User: The target is dihydrofolate reductase from Pseudomonas.

Target sequence: MHNLCLIAAFGNNGQVGLNKQLPWDLPEELKHFKDTTLKSTVIMGRETFQSIGFPLPNRNNIVISSKLTYLPGVTIFRTLDDALESVKSHPRVFVIGGPSLWQEALDKADHLVLSEVNYDGEADVSLPESFFEGVRKDFVIKVVRHKPEFTATFWTRARPV

Starting binder sequence: VSVEEAKTEADKEVVRLARKAQKRYKGIKIFLDDNGVEVKLSGEEDSSDDWNKLVDIFEKGEQ

Computed backbone of the complex, before any changes:
């Protein structure tokens, strides 16, 4: 896989979810996500698909689940590795969540698109510090886009010196 | 940061694009270190097109 990217948005303390939804309402961040992933392949866990509630339009939707066999509008694989094998020739592949899938995919990713949302509120789903430690260890920032309510960052896996 | 200071062809293309954009927007800054070129986009103007172009260059340069 030469073009695997993780895309995630998180609050100041790693918050990613509250009551099966995003903890915030930021139309500009949703537009950023859409514009970044449009016409690509998106891979997600079952809980993330349930939170979204429908296949994302104009994208190839893949759901990772060992229990499901059929969902309209999506392709199902039992494992991340099977999904990645099936799309190895695709030009752009994004893992869009949740936290366990992001953590599993981090060692395989070539790039990261991370949105740092200025949010200090409640969450019941968060990215652990170990995820951010892995990002800082293995990746370098290449582009930073500052917006009033969030900062988008693009990261490339660091090359050996 | 000049194009000549960048080490890879992808980084040189990024510097060219970023310097062209700097003529239109004052919020674009270019940095170079041992990890290569980094671009910061800031300011009130919509920079989504510049973001997409820069990301495309880095993604293709990694292949």
């Amino acid at each position: 896989m030469h073009n695997l990217c993780l895309i995630a948005a998180f609050g100041n303390n790693g918050q990613v979810g509250l009551n099966k939804q995003l903890p915030w309402d930021l139309p500009e961040e949703l537009k950023h996500f859409k514009d970044t992933t449009l016409k690509s392949t998106v891979i997600m866990g079952r809980e993330t698909f349930q939170s979204i509630g429908f296949p994302l339009p104009n994208r190839n939707n893949i759901v990772i689940s060992s229990k499901l066999t059929y969902l309209p509008g999506v392709t199902i694989f039992r494992t991340l590795d099977d999904a990645l094998e099936s799309v190895k020739s695709h030009p752009r592949v994004f893992v869009i969540g949740g936290p366990s899938l992001w953590q599993e995919a981090l060692d395989k990713a070539d790039h990261l698109v991370l949105s740092e949302v200025n949010y200090d509120g409640e969450a019941d789903v968060s990215l652990p510090e170990s995820f951010f430690e892995g990002v800082r260890k293995d990746f370098v920032i290449k582009v930073v886009r500052h917006k009033p309510e969030f900062t988008a960052t693009f990261w490339t896996r660091a090359r050996p010196v | 940061v000049s194009v000549e200071e960048a080490k890879t062809e992808a980084d040189k293309e990024v510097v060219r694009l970023a310097r062209k954009a700097q003529k239109r927007y004052k919020g674009i800054k270019i940095f170079l270190d041992d990890n290569g070129v980094e671009v910061k986009l800031s300011g009130e103007e919509d920079s989504s097109d510049d973001w997409n172009k820069l990301v495309d260059i880095f993604e293709k340069g990694e292949q």

Reply: All structures and binding outcomes here are computed predictions, not measurements.

User: Would swapping the starting binder for the L41→Q, F58→Q variant improve predicted binding?

Reply: No, it is a large predicted setback, with no reliable placement on the target. Originally, binder strand residue L41 rests against target V143 and R145, and helix residue F58 against target K142, V143 and F154. Polar glutamines probably suit these nonpolar contacts poorly, though either edit could be responsible.

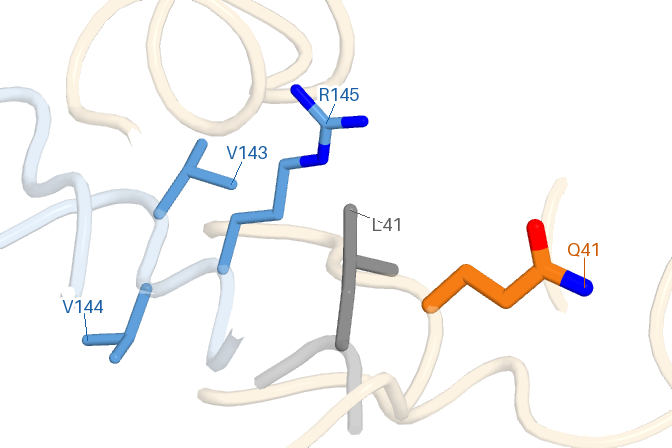
L41→Q overlaid on the earlier pose near target V143, V144 and R145, with the old side chain gray, the new one orange and target residues blue. In every panel, a dashed line is a polar contact in that particular model; the text counts only contacts that most of the models share.

User: Does the E38→L, K40→E variant hold onto the target as well as before?

Reply: Yes, and it is predicted to hold better, so it becomes the baseline. Both edits lie on the binder strand that pairs with the target's sheet. L38 extends the glutamate's contact with target I141 to K142 and V143, while E40 only grazes target V144 and H146, where lysine leaned on V144. Binder V37 gains a hydrogen bond to target K142's backbone. Broader nonpolar contact may help, but neither edit is isolated.

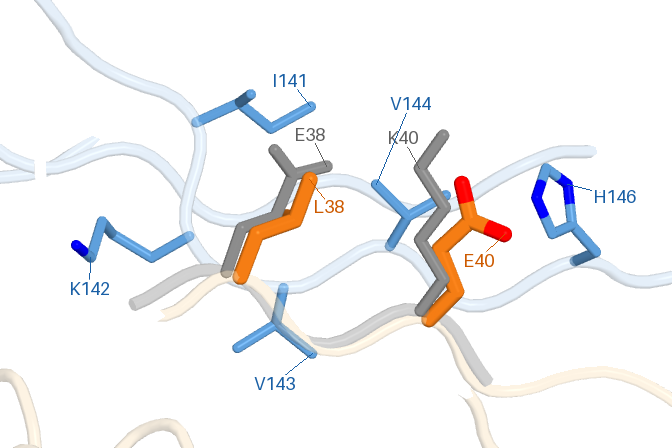
E38→L and K40→E beside target I141, K142, V143, V144 and H146.

User: Do L38→I and L41→Y leave predicted binding unchanged?

Reply: No, predicted binding drops sharply. I38 loses target V143 and only brushes I141 and K142, perhaps because isoleucine branches closer to the backbone. Y41 keeps the backbone hydrogen bonds to target V144 and H146, so that pairing alone seems insufficient.

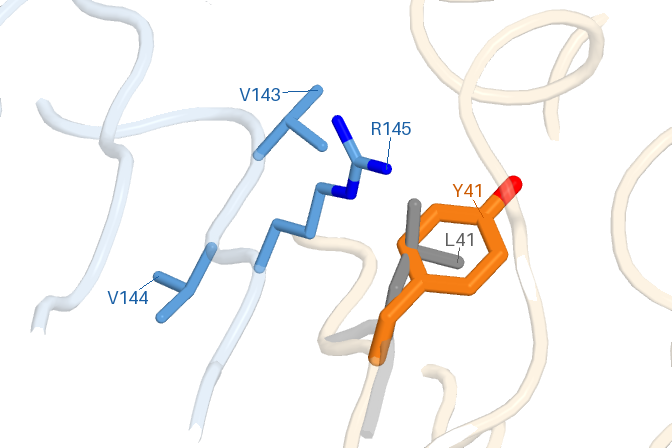
L41→Y beside target V143, V144 and R145.

User: What is the predicted verdict on E59→I: tighter, looser or the same?

Reply: Tighter in the prediction, and this is the new baseline. On the binder's second helix, E59 forms a salt bridge with target R92. Isoleucine gives that up but nestles among target N3, C5, R92, H111 and F154, and binder W51 gains a hydrogen bond to target T36. This site appears to value nonpolar bulk above a charge pair.

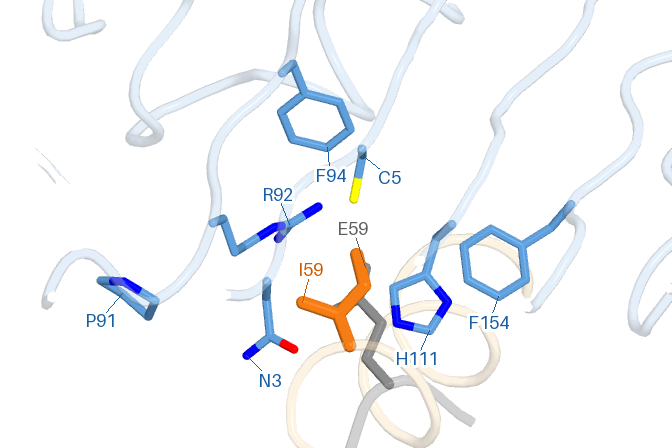
E59→I among target N3, C5, P91, R92, F94, H111 and F154.

User: Would moving to the W51→D variant improve our predicted hit?

Reply: No, it is a major predicted setback, leaving no credible docked arrangement. W51, on the same helix, fills a site formed by target H32, V113, V143, R145, A152, T153 and F154. A small, charged aspartate cannot cover that surface, suggesting the ring is an anchor.

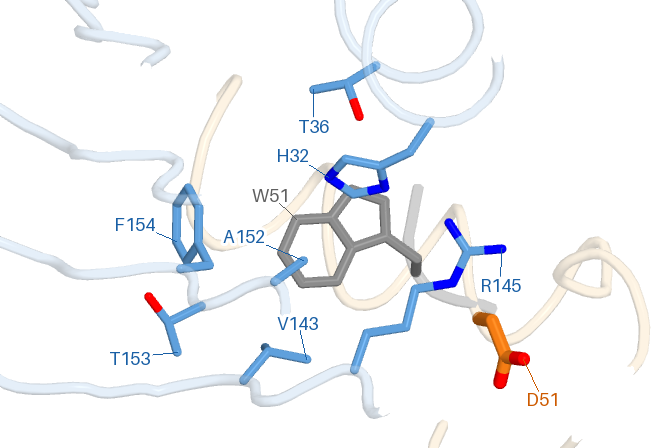
W51→D overlaid on the earlier pose near target H32, T36, V143, R145, A152, T153 and F154.

User: With V37→I, E40→R, N52→L and F58→S, does the binder hold on as well?

Reply: No, its predicted hold is far weaker and its position uncertain. Serine removes the ring lying against target K142 and F154, leucine cannot make N52's side-chain hydrogen bond to target D35's backbone, and arginine reverses the charge beside target H146. With the strand's V37 also changed, no single cause stands out.

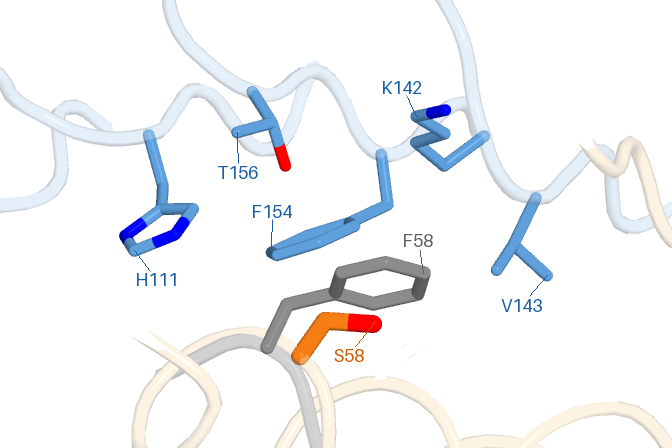
F58→S near target H111, K142, V143, F154 and T156.

User: Is predicted binding unchanged by L41→I and F58→Y?

Reply: No, predicted binding rises, and both edits join the baseline. I41 keeps the strand pairing and contact with target R145 but loses V143. Y58 retains the aromatic contact with target K142 and F154. Binder D46 gains a salt bridge to target K147, though these modest shifts do not clearly explain the gain.

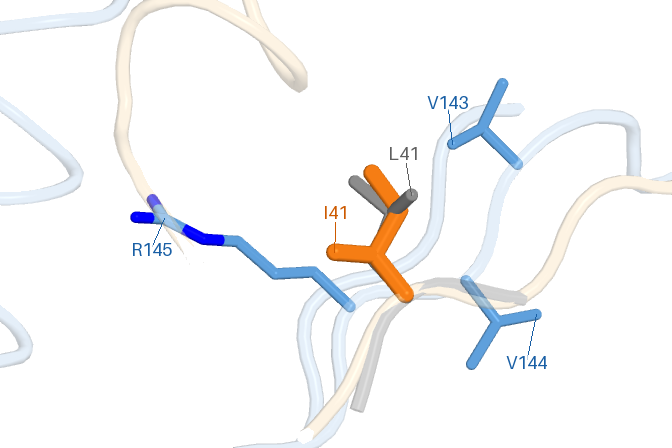
L41→I beside target V143, V144 and R145.

User: Your predicted verdict on L38→F with I59→D?

Reply: Much looser, as modelled. F38 meets target I141 and K142 just as leucine does. D59 restores a salt bridge to target R92 but abandons N3, C5, H111 and F154, making that lost packing the likelier cause.

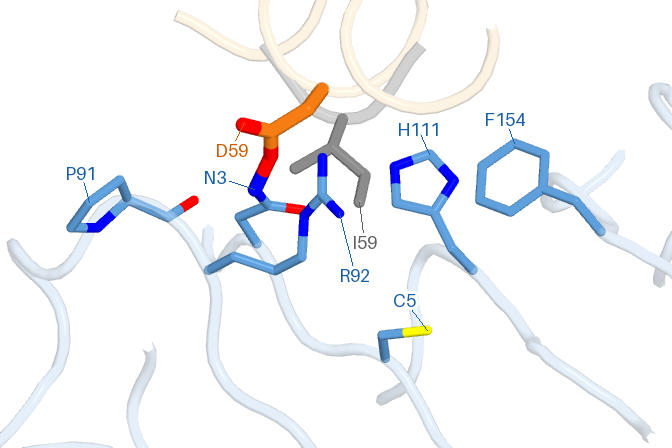
I59→D near target N3, C5, P91, R92, H111 and F154.

User: Would replacing the baseline with the D50→V variant improve the prediction?

Reply: No, it is a lateral change in predicted binding, so the baseline stays. Neither residue at this position in the binder's second helix consistently touches the target. Nearby, binder D46 trades its salt bridge with target K147 for one with K31, to no apparent benefit.

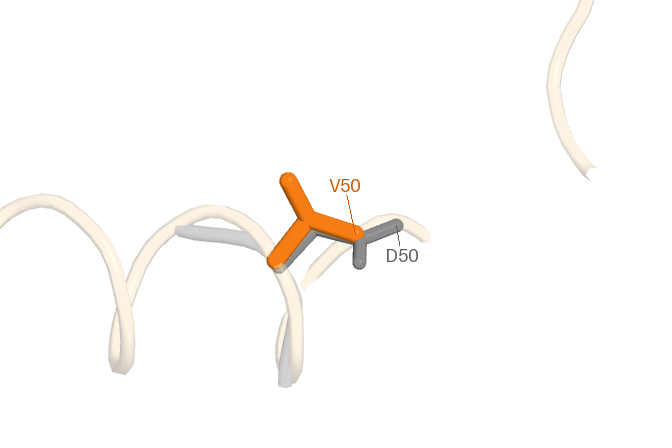
D50→V, with no target residue close enough to draw.

User: Does the W51→N, E62→K variant keep its grip?

Reply: No, the predicted grip is much weaker. Of the tryptophan's broad site, N51 reaches only target R145. Near the binder's end, K62 removes a like-charge pairing with target D110 but finds no stable partner. Losing the tryptophan probably dominates, as with W51→D.

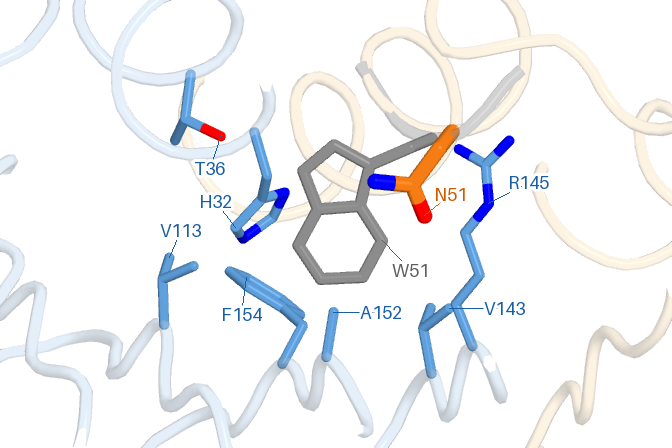
W51→N near target H32, T36, V113, V143, R145, A152 and F154.

User: Do G36→Q and I41→E leave the prediction where it is?

Reply: No, predicted binding falls steeply. E41 preserves the strand pairing and contact with target R145. Around the loop glycine, however, binder N35 loses target V140, and both N35 and V37 lose their hydrogen bonds to target K142's backbone. The turn may need glycine's flexibility, although the new charge could also matter.

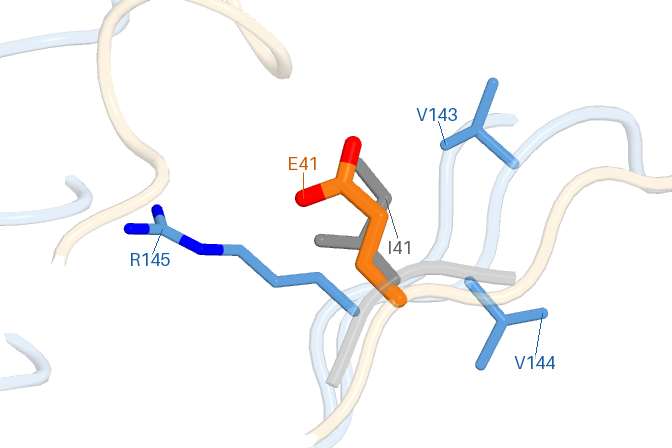
I41→E beside target V143, V144 and R145.

User: Tighter, looser or the same for V37→A with Q63→H?

Reply: The prediction is far looser, without a dependable binding position. Binder V37 bonds to target K142 through the backbone, which alanine could also do, and the terminal Q63 has no lasting target contact. The contacts do not explain this result.

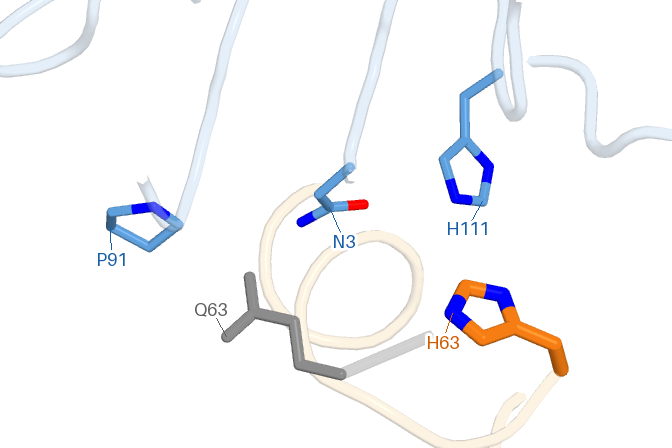
Q63→H overlaid on the earlier pose near target N3, P91 and H111.

User: Would the N35→D, I59→N variant be a predicted improvement?

Reply: No, it is a predicted setback. In the binder's loop, D35 still touches target V140 but loses the hydrogen bond to K142. Polar N59 merely skims target H111 and F154, giving up N3 and C5. Either loss could contribute.

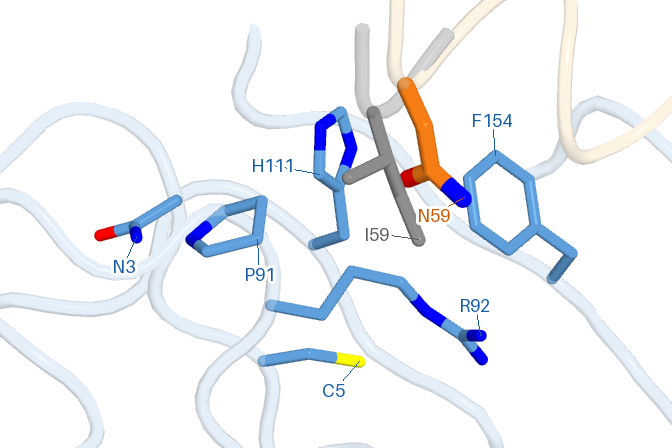
I59→N near target N3, C5, P91, R92, H111 and F154.

User: Does the I41→M, I59→Y variant hold on as well as the baseline?

Reply: Yes, about as well in the prediction, and the baseline stays. M41 keeps the strand pairing but loses target R145. Y59 spreads across target C5, R92, F94, H111 and F154, while binder W51 loses target A152 and T153. The site seems to accept a ring, though gains and losses may cancel.

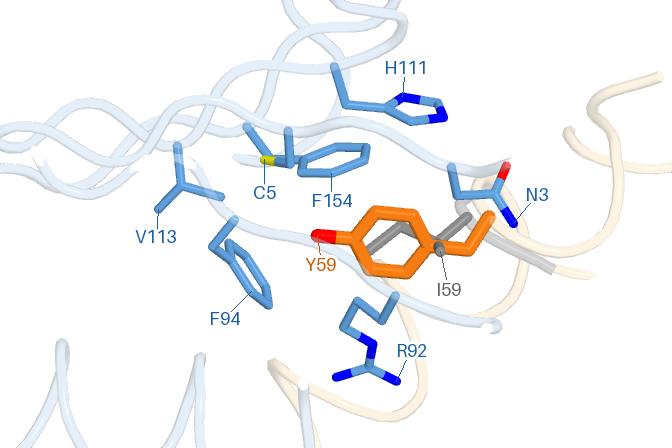
I59→Y among target N3, C5, R92, F94, H111, V113 and F154.

User: Is predicted binding the same after G36→L and Y58→F?

Reply: No, predicted binding goes down a long way. F58 keeps tyrosine's contacts with target K142 and F154. L36 only grazes target V140, and binder N35 and V37 lose the same contacts as in the G36→Q variant. That repetition points toward the glycine, though neither variant changes it alone.

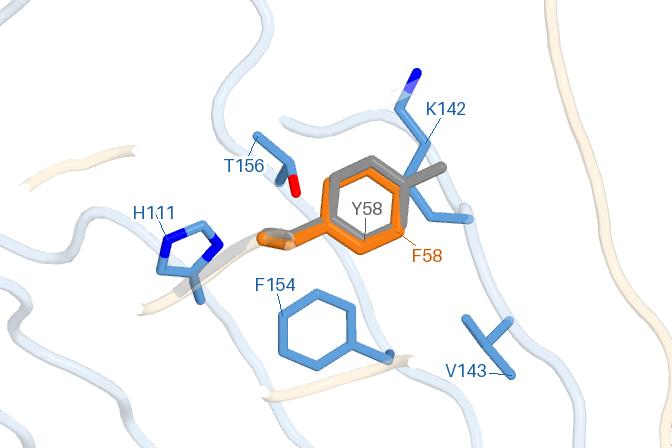
Y58→F near target H111, K142, V143, F154 and T156.

User: What is the predicted verdict on D11→N, L38→M, I41→K and I59→R?

Reply: Much looser by prediction, with no trustworthy complex. Neutralizing D11, on the binder's first helix, removes its salt bridge to target K142, and M38 alters the side chain against target I141. K41 and R59 bring positive charges near target R145 and R92, respectively. Repulsion is plausible, but the effects cannot be separated.

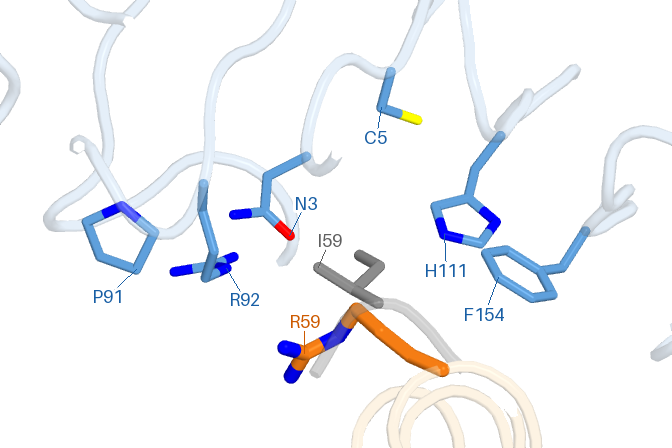
I59→R near target N3, C5, P91, R92, H111 and F154.

User: Would switching to E40→R, I41→E, Y58→Q and E62→A improve our predicted hit?

Reply: No, it is a severe predicted setback, and the binder finds no convincing position. The edits replace a hydrogen-bond partner of target H146, put charge into the strand's nonpolar position 41 and remove the ring against target F154. Any relief from removing the acid near target D110 apparently cannot compensate.

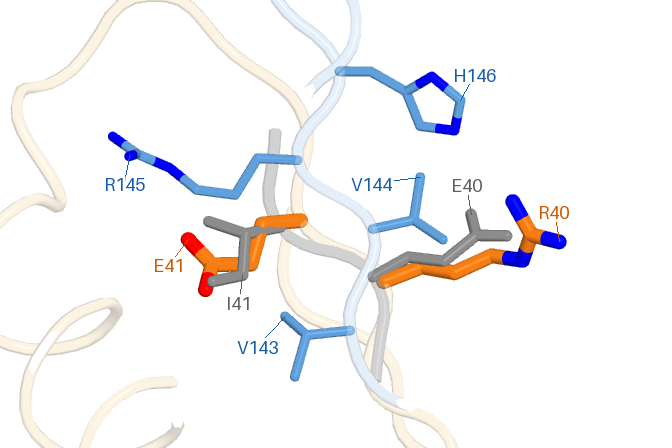
I41→E and E40→R beside target V143, V144, R145 and H146.

User: Does the L17→F, S47→T, D50→V, E62→S variant hold on as well as before?

Reply: Yes, and better in the prediction, so all of these edits carry forward. In a binder loop, T47 hydrogen-bonds to target R145, which serine only brushes. S62 replaces the unfavorable charge near target D110 with a hydrogen bond to target N3. F17, on the first helix, and V50 make no persistent target contact, and D50→V alone is neutral. The polar edits are plausible contributors, but neither is isolated.

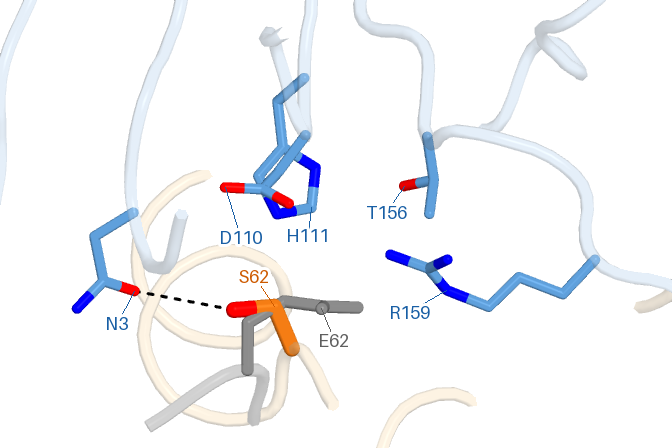
E62→S near target N3, D110, H111, T156 and R159.

User: Does V37→W leave predicted binding unchanged?

Reply: No, predicted binding decreases. W37 loses the hydrogen bond to target K142's backbone and only grazes that residue, while binder I59 loses target H111. The bulky ring may disturb how the strand sits.

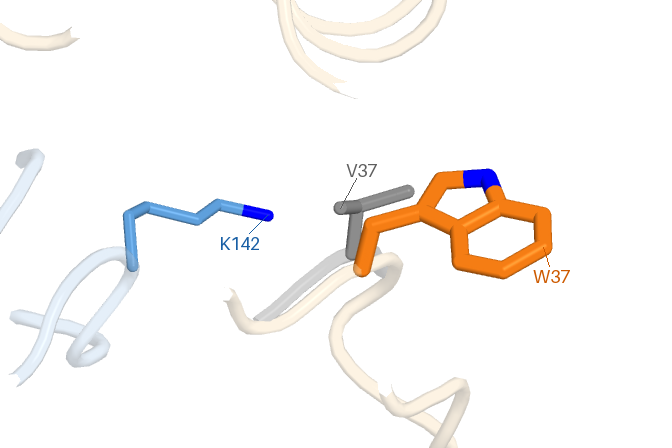
V37→W beside target K142.

User: Which design comes out best, and what does this target want?

Reply: The best design carries L17→F, E38→L, K40→E, L41→I, S47→T, D50→V, F58→Y, E59→I and E62→S. It has a confidently modelled interface and is predicted to bind far better than the start.

Final sequence: VSVEEAKTEADKEVVRFARKAQKRYKGIKIFLDDNGVLVEISGEEDTSDVWNKLVDIYIKGSQ

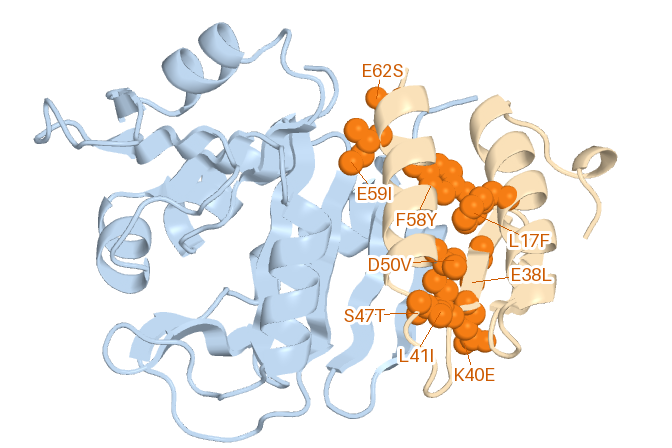
The final complex, with the target pale blue, the binder pale orange and side chains that differ from the start as orange spheres.

The predictions favor a binder strand paired with the target's sheet, with V39 and I41 bonding backbone to backbone with target K142, V144 and H146. Along it, they favor valine at 37, leucine at 38 and an aliphatic side chain at 41, preceded by a loop that keeps N35 and G36.

On the binder's second helix, they favor tryptophan at 51 in the site around target V143 and F154, an aromatic ring at 58, and isoleucine or possibly tyrosine at 59 against target C5, H111 and F154. Polar contacts border this core: binder D11 with target K142, E40 with H146, T47 with R145, and S62 with N3.

The predictions argue against replacing W51 with a small polar residue or enlarging V37 to tryptophan. Less certainly, because those edits come in combinations, they argue against replacing G36, losing the ring at 58, or putting charged or small polar side chains at 41 and 59.